Interviewer: The target is a DUF697 domain-containing protein from Sphingomonas, possibly a single domain of it: MHIKDQQQLARVRAECRRLVTKRSLFSAATGALPGGIAGAASDIVNLRSLLPAVNKKFGLDPTQVDELDEQMKEQVAVTVARIGSGFIGKLITEGMIATVLKQVGVRLATKTAASYVPVIGSGVAAGLSFGMMKLIGNKHVEDCYDVVGEMLAAQASPTAPSGAA

The starting design is a 79-residue minibinder: NKAEKFFIAANKLFIKFFISLKKEKKSGNLKEEPALKKADYYISLAKKVVDDDDDDDVKDEVKSNKKFFKLAIKIMKNQ

Co-folded model of the target and the binder:
């Protein structure tokens, strides 16, 4: 989908945030089922599907970025570097996902006192899966939103510098 | 960042909510309507962390967390 204005961008953002919620609920449900895929493995599988789908909906998968003209490719690269996104315009690997899951999982466990994990079992695992998916997924959606927003601004003012100064 | 504050608070309270569900299940007292009311109570506590819950992103997180708490009830009843 080619995003041509702010109205389309806002609609895509809303679609992607709904997708993140749907996948976060699915990950929590599958992680909590007896005999289901446990913990981080389920989250890796779900994020391998979710993060590229969000890239594609924003027009930011590797192929879509490669097809941009050179001026717009540079704008994307500058914006991605400024915001620090690890996923935009990239082939997303299990290793990249595992690293982010570990970082976010530690942070979320610290903030929620999820040290109860051994005592509570599948309920705490489901809460962590839901939380990690929502935090990672929504952060990625906002990063994509920011990148495309900068692209639209650059198209409206081709002589103006990007928002970074 | 208001939505993230709400979400972290809701996730912390989910742990307490889940422990409560487990107790009700163990005693044979787990019923859907009281559990749903308890879920709403915990969500309302999480909303207080944010003071301004008119933010659209906060509203979305409230909805998503309500769905998550309801999922937990369904899972607990099926155990």
């Amino acid at each position: 989908m080619h995003i041509k204005d702010q109205q389309q961008l806002a609609r895509v953002r809303a679609e992607c945030r709904r997708l993140v919620t749907k996948r976060s609920l699915f990950s929590a449900a599958t992680g909590a089922l007896p005999g289901g895929i446990a913990g981080a493995a389920s989250d890796i599988v779900n994020l391998r599907s979710l993060l590229p789908a969000v890239n594609k909906k924003f027009g930011l998968d590797p192929t879509q970025v490669d097809e941009l003209d050179e001026q717009m490719k540079e704008q994307v690269a500058v914006t991605v570097a400024r915001i620090g996104s690890g996923f935009i315009g990239k082939l997303i690997t299990e290793g990249m996902i595992a690293t982010v899951l570990k970082q976010v999982g530690v942070r979320l466990a610290t903030k929620t006192a999820a040290s109860y994990v051994p005592v509570i079992g599948s309920g705490v695992a489901a809460g962590l899966s839901f939380g990690m998916m929502k935090l990672i997924g929504n952060k990625h959606v906002e990063d994509c939103y920011d990148v495309v927003g900068e692209m639209l601004a650059a198209q409206a003012s081709p002589t103006a510098p990007s928002g970074a100064a | 960042n208001k939505a993230e504050k709400f979400f972290i608070a809701a996730n912390k309270l989910f742990i307490k909510f889940f422990i409560s569900l487990k107790k009700e299940k163990k005693s044979g007292n787990l019923k859907e309507e009281p559990a749903l009311k308890k879920a709403d109570y915990y969500i309302s506590l999480a909303k207080k962390v944010v003071d301004d819950d008119d933010d659209d992103d906060v509203k979305d997180e409230v909805k998503s967390n309500k769905k998550f708490f309801k999922l937990a009830i369904k899972i607990m009843k099926n155990q």

Where is the site?

Designer: It is mostly helical, spanning the target's R13 to P34 and R107 to N138, with small and hydrophobic residues flanked by basic ones. The starting design has no reliable placement on the target. Every structure and binding effect here is computed, not measured.

Interviewer: What does F to L at position 7, in the binder's first helix, do?

Designer: It is predicted to boost binding greatly, and this candidate becomes the working design. The binder now settles into place, with L7 against the target's K134 and L135. Leucine probably fits there more easily than a rigid ring.

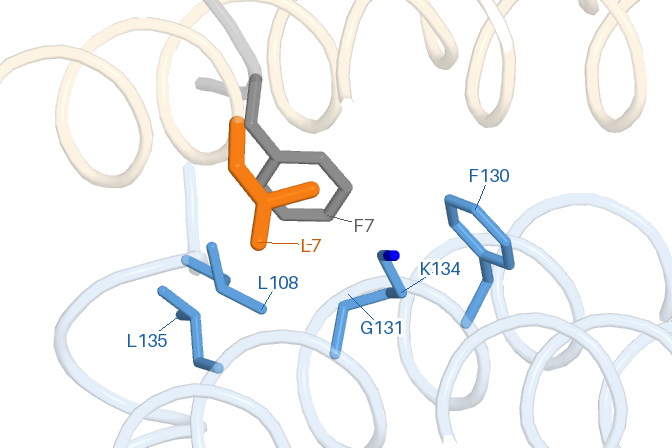
F to L at position 7 near target K134 and L135, with the old side chain gray, the new orange and target residues blue. Dashes in these pictures mark polar contacts in a single prediction; the text follows the consensus of the predictions, so the two can differ.

Interviewer: And F to L at position 14 with I to E at 19, in the same helix?

Designer: The modelled interaction gets much weaker. L14 still meets the target's G127, but E19 gives up isoleucine's packing on target I120, and binder F18 and K22 lose nearby contacts. A charge probably suits that hydrophobic patch poorly, though either substitution could contribute.

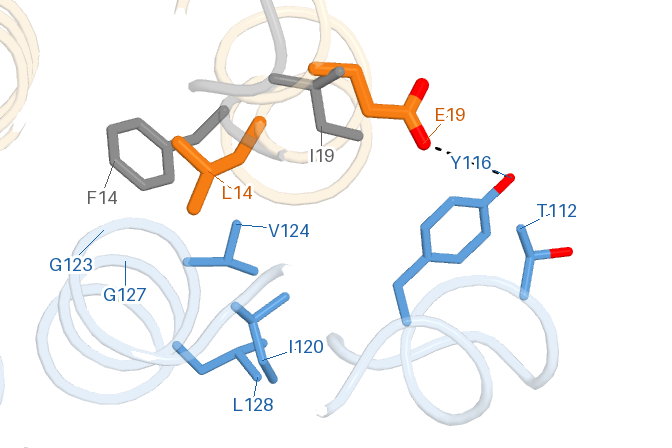
F to L at position 14 and I to E at 19, near target I120 and G127.

Interviewer: What about E to R at position 4?

Designer: That candidate is a far poorer predicted binder. E4 forms a salt bridge with the target's R107 and rests on its L135. With arginine, no dependable pose remains, plausibly because like charges repel.

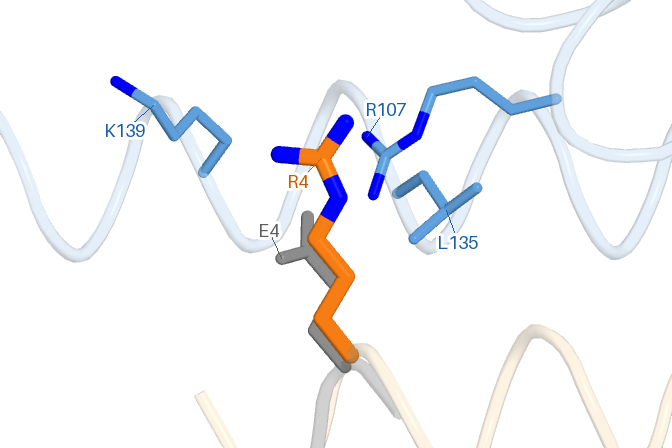
E to R at position 4, overlaid on the earlier pose, near target R107 and L135.

Interviewer: Suppose F goes to Y at position 18, and K to L at 67, in the third helix?

Designer: The pair is computed to be favorable and joins the working design. Y18 keeps the ring's contact with target G123 but loses I120. Position 67 touches target L25 before and after. Leucine may be the more natural partner there, but the contacts don't explain the gain.

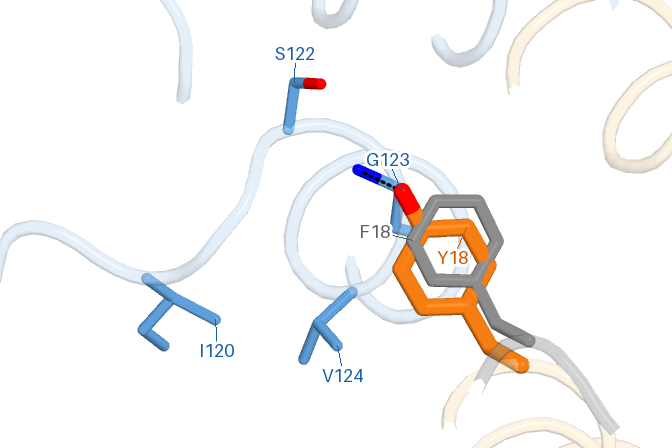
F to Y at position 18, near target I120 and G123.

Interviewer: How about L to F at position 7, with A to I at 72 in the third helix?

Designer: Together they are predicted to diminish binding sharply. F7 adds the target's F130 and G131 to leucine's contacts, while I72 grazes its A32 and A126, which alanine doesn't reach. Yet binder I8 loses target L135, and binder N65 loses F130. The ring may displace its neighbors.

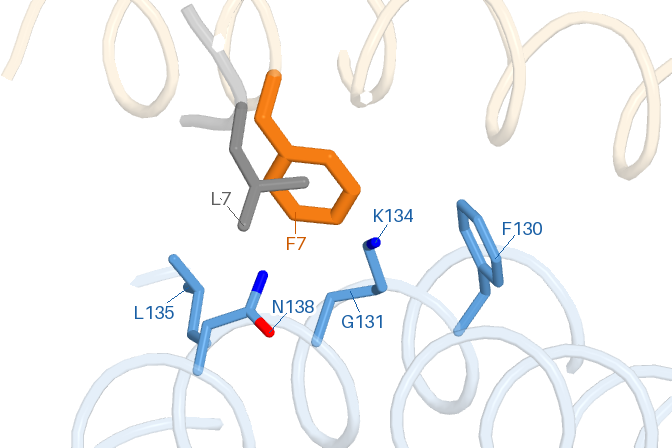
L to F at position 7, near target F130, G131, K134 and L135.

Interviewer: And L to F at position 7 with N to M at 11?

Designer: This is computed to be highly unfavorable. The binder's placement becomes uncertain. N11 normally packs on target L108 and hydrogen-bonds to the G127 backbone, a bond methionine cannot replace, but F7 is suspect too.

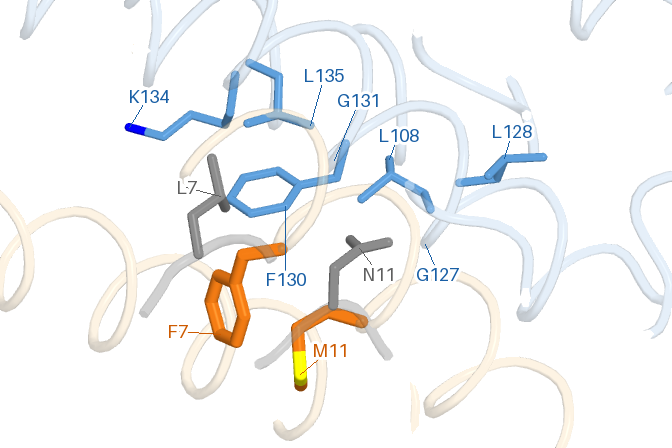
L to F at position 7 and N to M at 11, overlaid on the earlier pose, near target L108, G127 and L135.

Interviewer: What comes of F to Y at position 14 with A to I at 72?

Designer: It is a better predicted binder, so both enter the working design. Y14 keeps packing on target G127 and adds packing and a backbone hydrogen bond at G123. Glycines leave the backbone accessible, which suits a hydroxyl-tipped ring. I72 only brushes target A32 and A126, while binder K22 and Q79 gain backbone hydrogen bonds to target I120 and A32. Neither substitution can claim the credit alone.

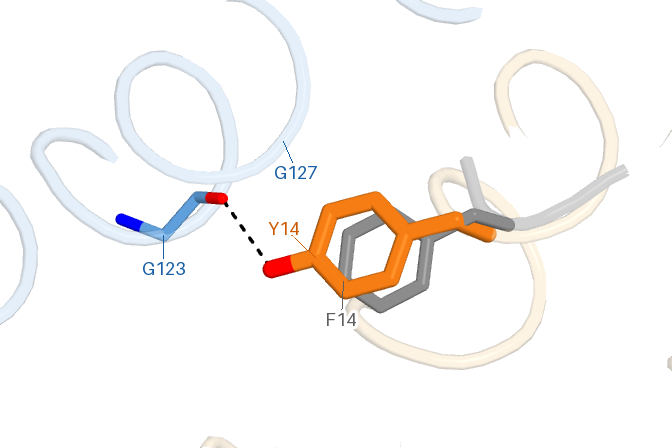
F to Y at position 14, near target G123 and G127.

Interviewer: Next, E to D at position 4 with I to W at 72?

Designer: The modelled interaction weakens. The shorter D4 keeps target L135 but loses the R107 salt bridge. W72 presses on target A32, G123 and A126, while binder D60, F68 and Q79 lose contacts, suggesting that its bulk shifts the third helix.

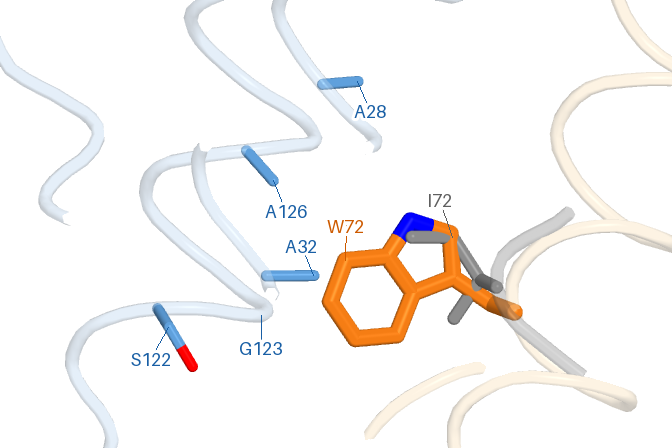
I to W at position 72, near target A32, G123 and A126.

Interviewer: What about L to V at position 7 with E to R at 61, in the third helix?

Designer: Predicted binding drops steeply. No trustworthy pose survives. E61 forms salt bridges with the target's R17 and K134 and hydrogen-bonds to its N138, so arginine likely meets repulsion. Valine may also fall short of leucine's reach.

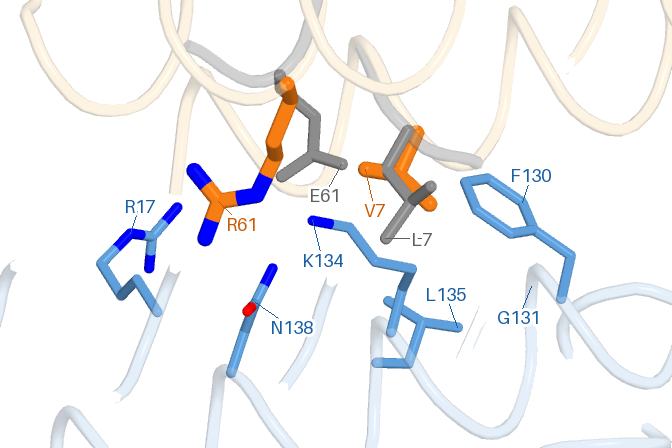
E to R at position 61 and L to V at 7, overlaid on the earlier pose, near target R17, K134 and L135.

Interviewer: And K to R at position 12 with E to Y at 61?

Designer: That makes a much poorer predicted binder. R12 moves from target L108 to K111 and T112, and other first-helix contacts rearrange. Y61 hydrogen-bonds to target N138 and the K134 backbone, but the salt bridges vanish. A neutral ring probably cannot replace that charge.

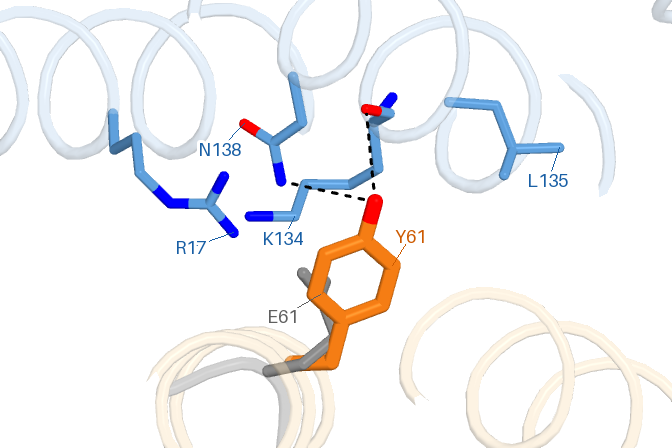
E to Y at position 61, near target R17, K134 and N138.

Interviewer: How do I to P at position 15 and L to A at 71 fare?

Designer: They are computed to be very unfavorable. I15 packs on target V124, and L71 on target L25 and A29, but the candidate has no clear placement. Proline likely disrupts the first helix, while alanine removes hydrophobic bulk from the third.

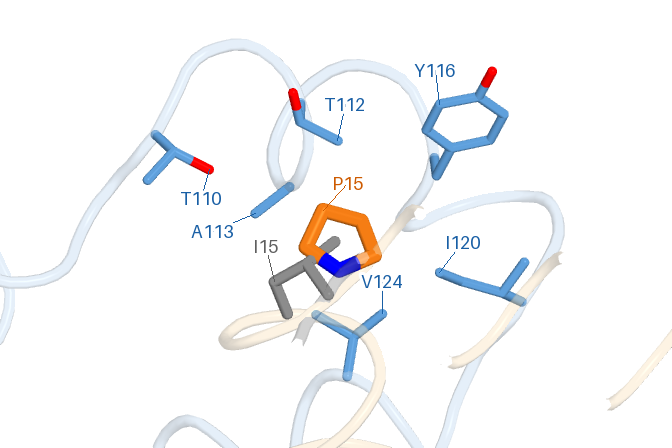
I to P at position 15, overlaid on the earlier pose, near target V124.

Interviewer: What of E to D at position 4 with N to Q at 11?

Designer: Predicted binding is about unchanged, so the working design stays. D4 again loses target R107. Q11 gives up target L108 and the G127 hydrogen bond, only skimming T112, G127 and F130. Packing shifts elsewhere may compensate, but neither bond appears indispensable.

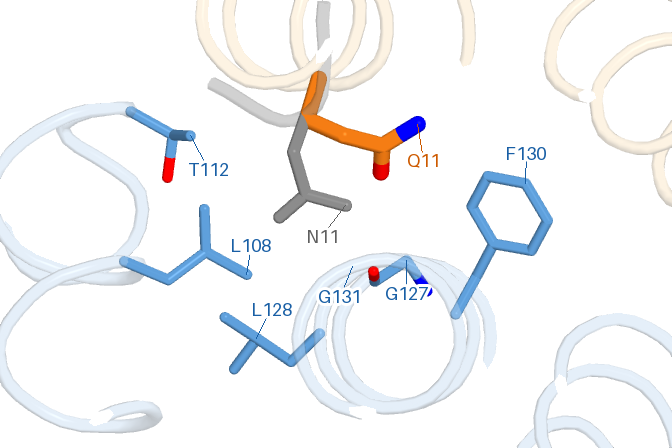
N to Q at position 11, near target L108, T112 and G127.

Interviewer: And I to V at position 8 with L to V at 71?

Designer: The pair is computed to be neutral and isn't kept. V8 retains target L108 and L135. The shorter V71 loses target L25 and hardly reaches A29, perhaps offset by binder I75 gaining target L33.

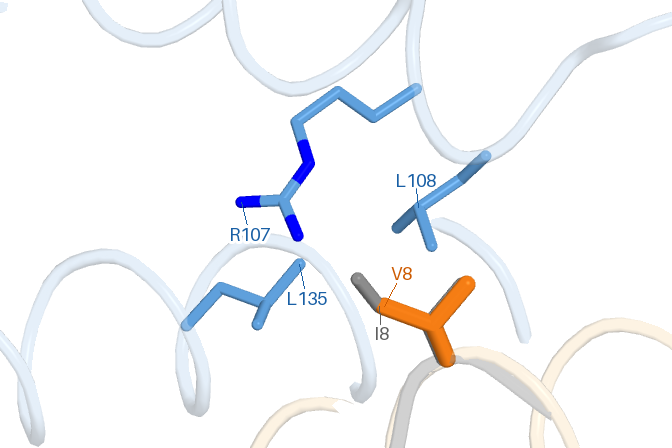
I to V at position 8, near target L108 and L135.

Interviewer: Then K to Y at position 12 with F to Y at 68?

Designer: The modelled interaction becomes far weaker. Y12 loses lysine's contact with target L108. F68 nestles among target L25, A28, A126, G127 and F130. Y68 keeps most of that and hydrogen-bonds to the A126 and G127 backbone, but binder K22 and S64 lose hydrogen bonds. The pocket may accommodate a hydroxyl poorly, though Y12 could be responsible.

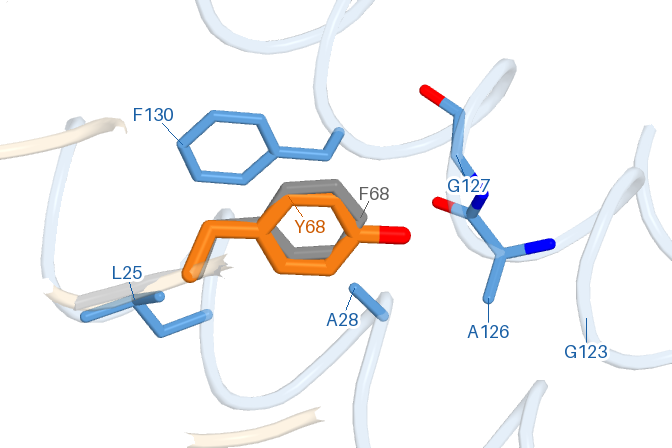
F to Y at position 68, near target L25, A126, G127 and F130.

Interviewer: What about E to Y at position 4 with I to M at 19?

Designer: Predicted binding holds level, and neither is adopted. Y4 keeps target L135 and trades the R107 salt bridge for a hydrogen bond to K111. M19 moves from target I120 to V117, so its packing stays hydrophobic.

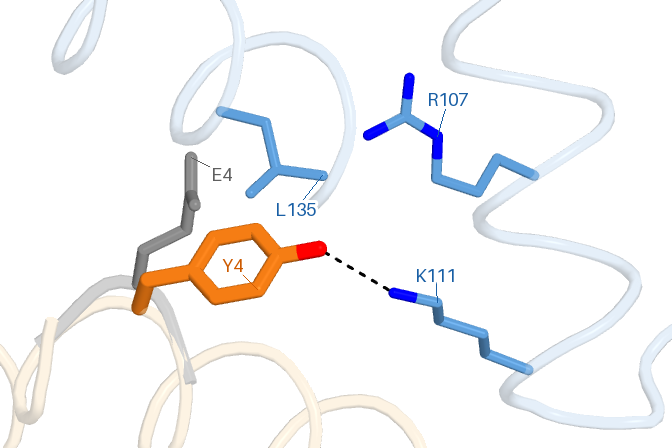
E to Y at position 4, near target R107, K111 and L135.

Interviewer: And Y to W at position 18?

Designer: The modelled interaction is much the same, so tyrosine stays. In the working design, Y18 lies on target I120, G123 and V124, whereas W18 touches only G123. An aromatic face over that glycine may suffice.

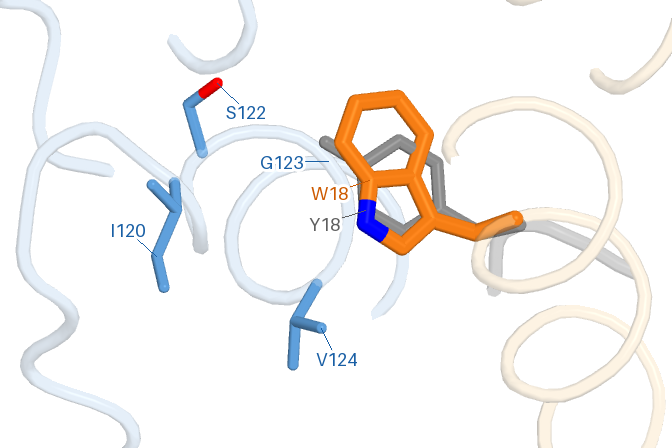
Y to W at position 18, near target I120, G123 and V124.

Interviewer: How about I to W at position 75, in the third helix, with Q to Y at 79, in the terminal loop?

Designer: They are predicted to diminish binding. W75 leaves isoleucine's place on target A29 and A32 for S122, perhaps because it is too large. Y79 loses glutamine's packing on target P34 and its hydrogen bond to the A32 backbone.

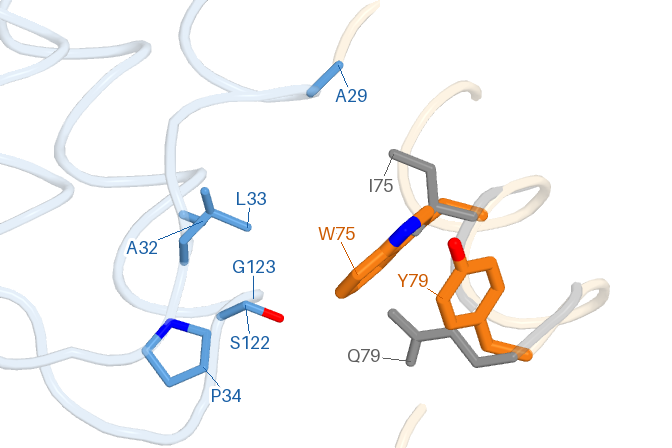
I to W at position 75 and Q to Y at 79, near target A29, A32, P34 and S122.

Interviewer: And I to V at position 15 with E to D at 61?

Designer: Computed binding barely moves, and the working design stands. V15 shifts from target V124 to A113. D61 preserves the links to target R17, K134 and N138, and binder D57 also engages R17. Charge seems to matter more than length here.

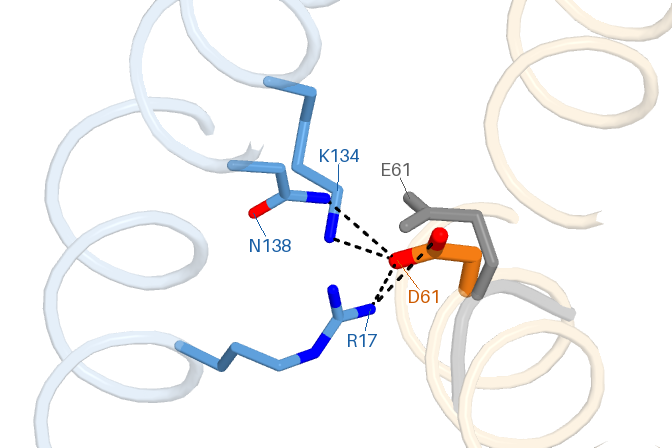
E to D at position 61, near target R17, K134 and N138.

Interviewer: Which design comes out best overall?

Designer: The one carrying L7, Y14, Y18, L67 and I72. It is a far better predicted binder than the start, with a confidently modelled interface: NKAEKFLIAANKLYIKFYISLKKEKKSGNLKEEPALKKADYYISLAKKVVDDDDDDDVKDEVKSNKLFFKLIIKIMKNQ

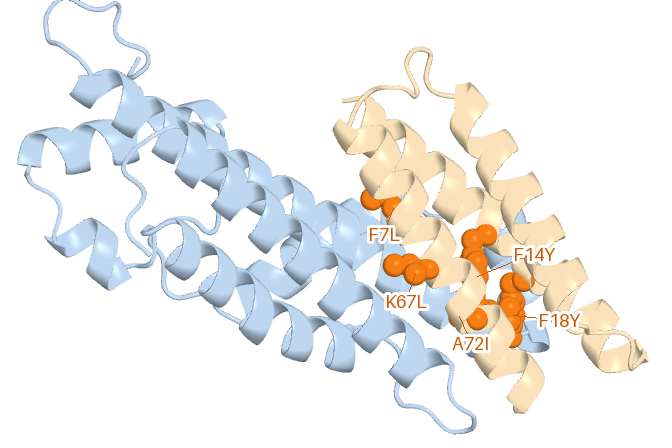
The final complex, target pale blue and binder pale orange, with side chains changed from the start as orange spheres.

Interviewer: What does this target want from a binder?

Designer: On the binder's first helix, the predictions favor leucine at 7, aliphatic residues at 8, 15 and 19, and tyrosine at 14 with an aromatic at 18 over the target's glycines. On the third, they favor F68 and aliphatic residues at 67, 71 and 75 along the target's L25 to A32, with Q79 beyond. Acids at 57, 60 and especially 61 complement the target's R13, R17 and K134.

The clearest things to avoid are arginine at 4 and phenylalanine at 7. Judging from paired substitutions only, the predictions also disfavor losing the acid at 61, proline at 15, glutamate at 19, tyrosine at 68, and tryptophan at 72 or 75.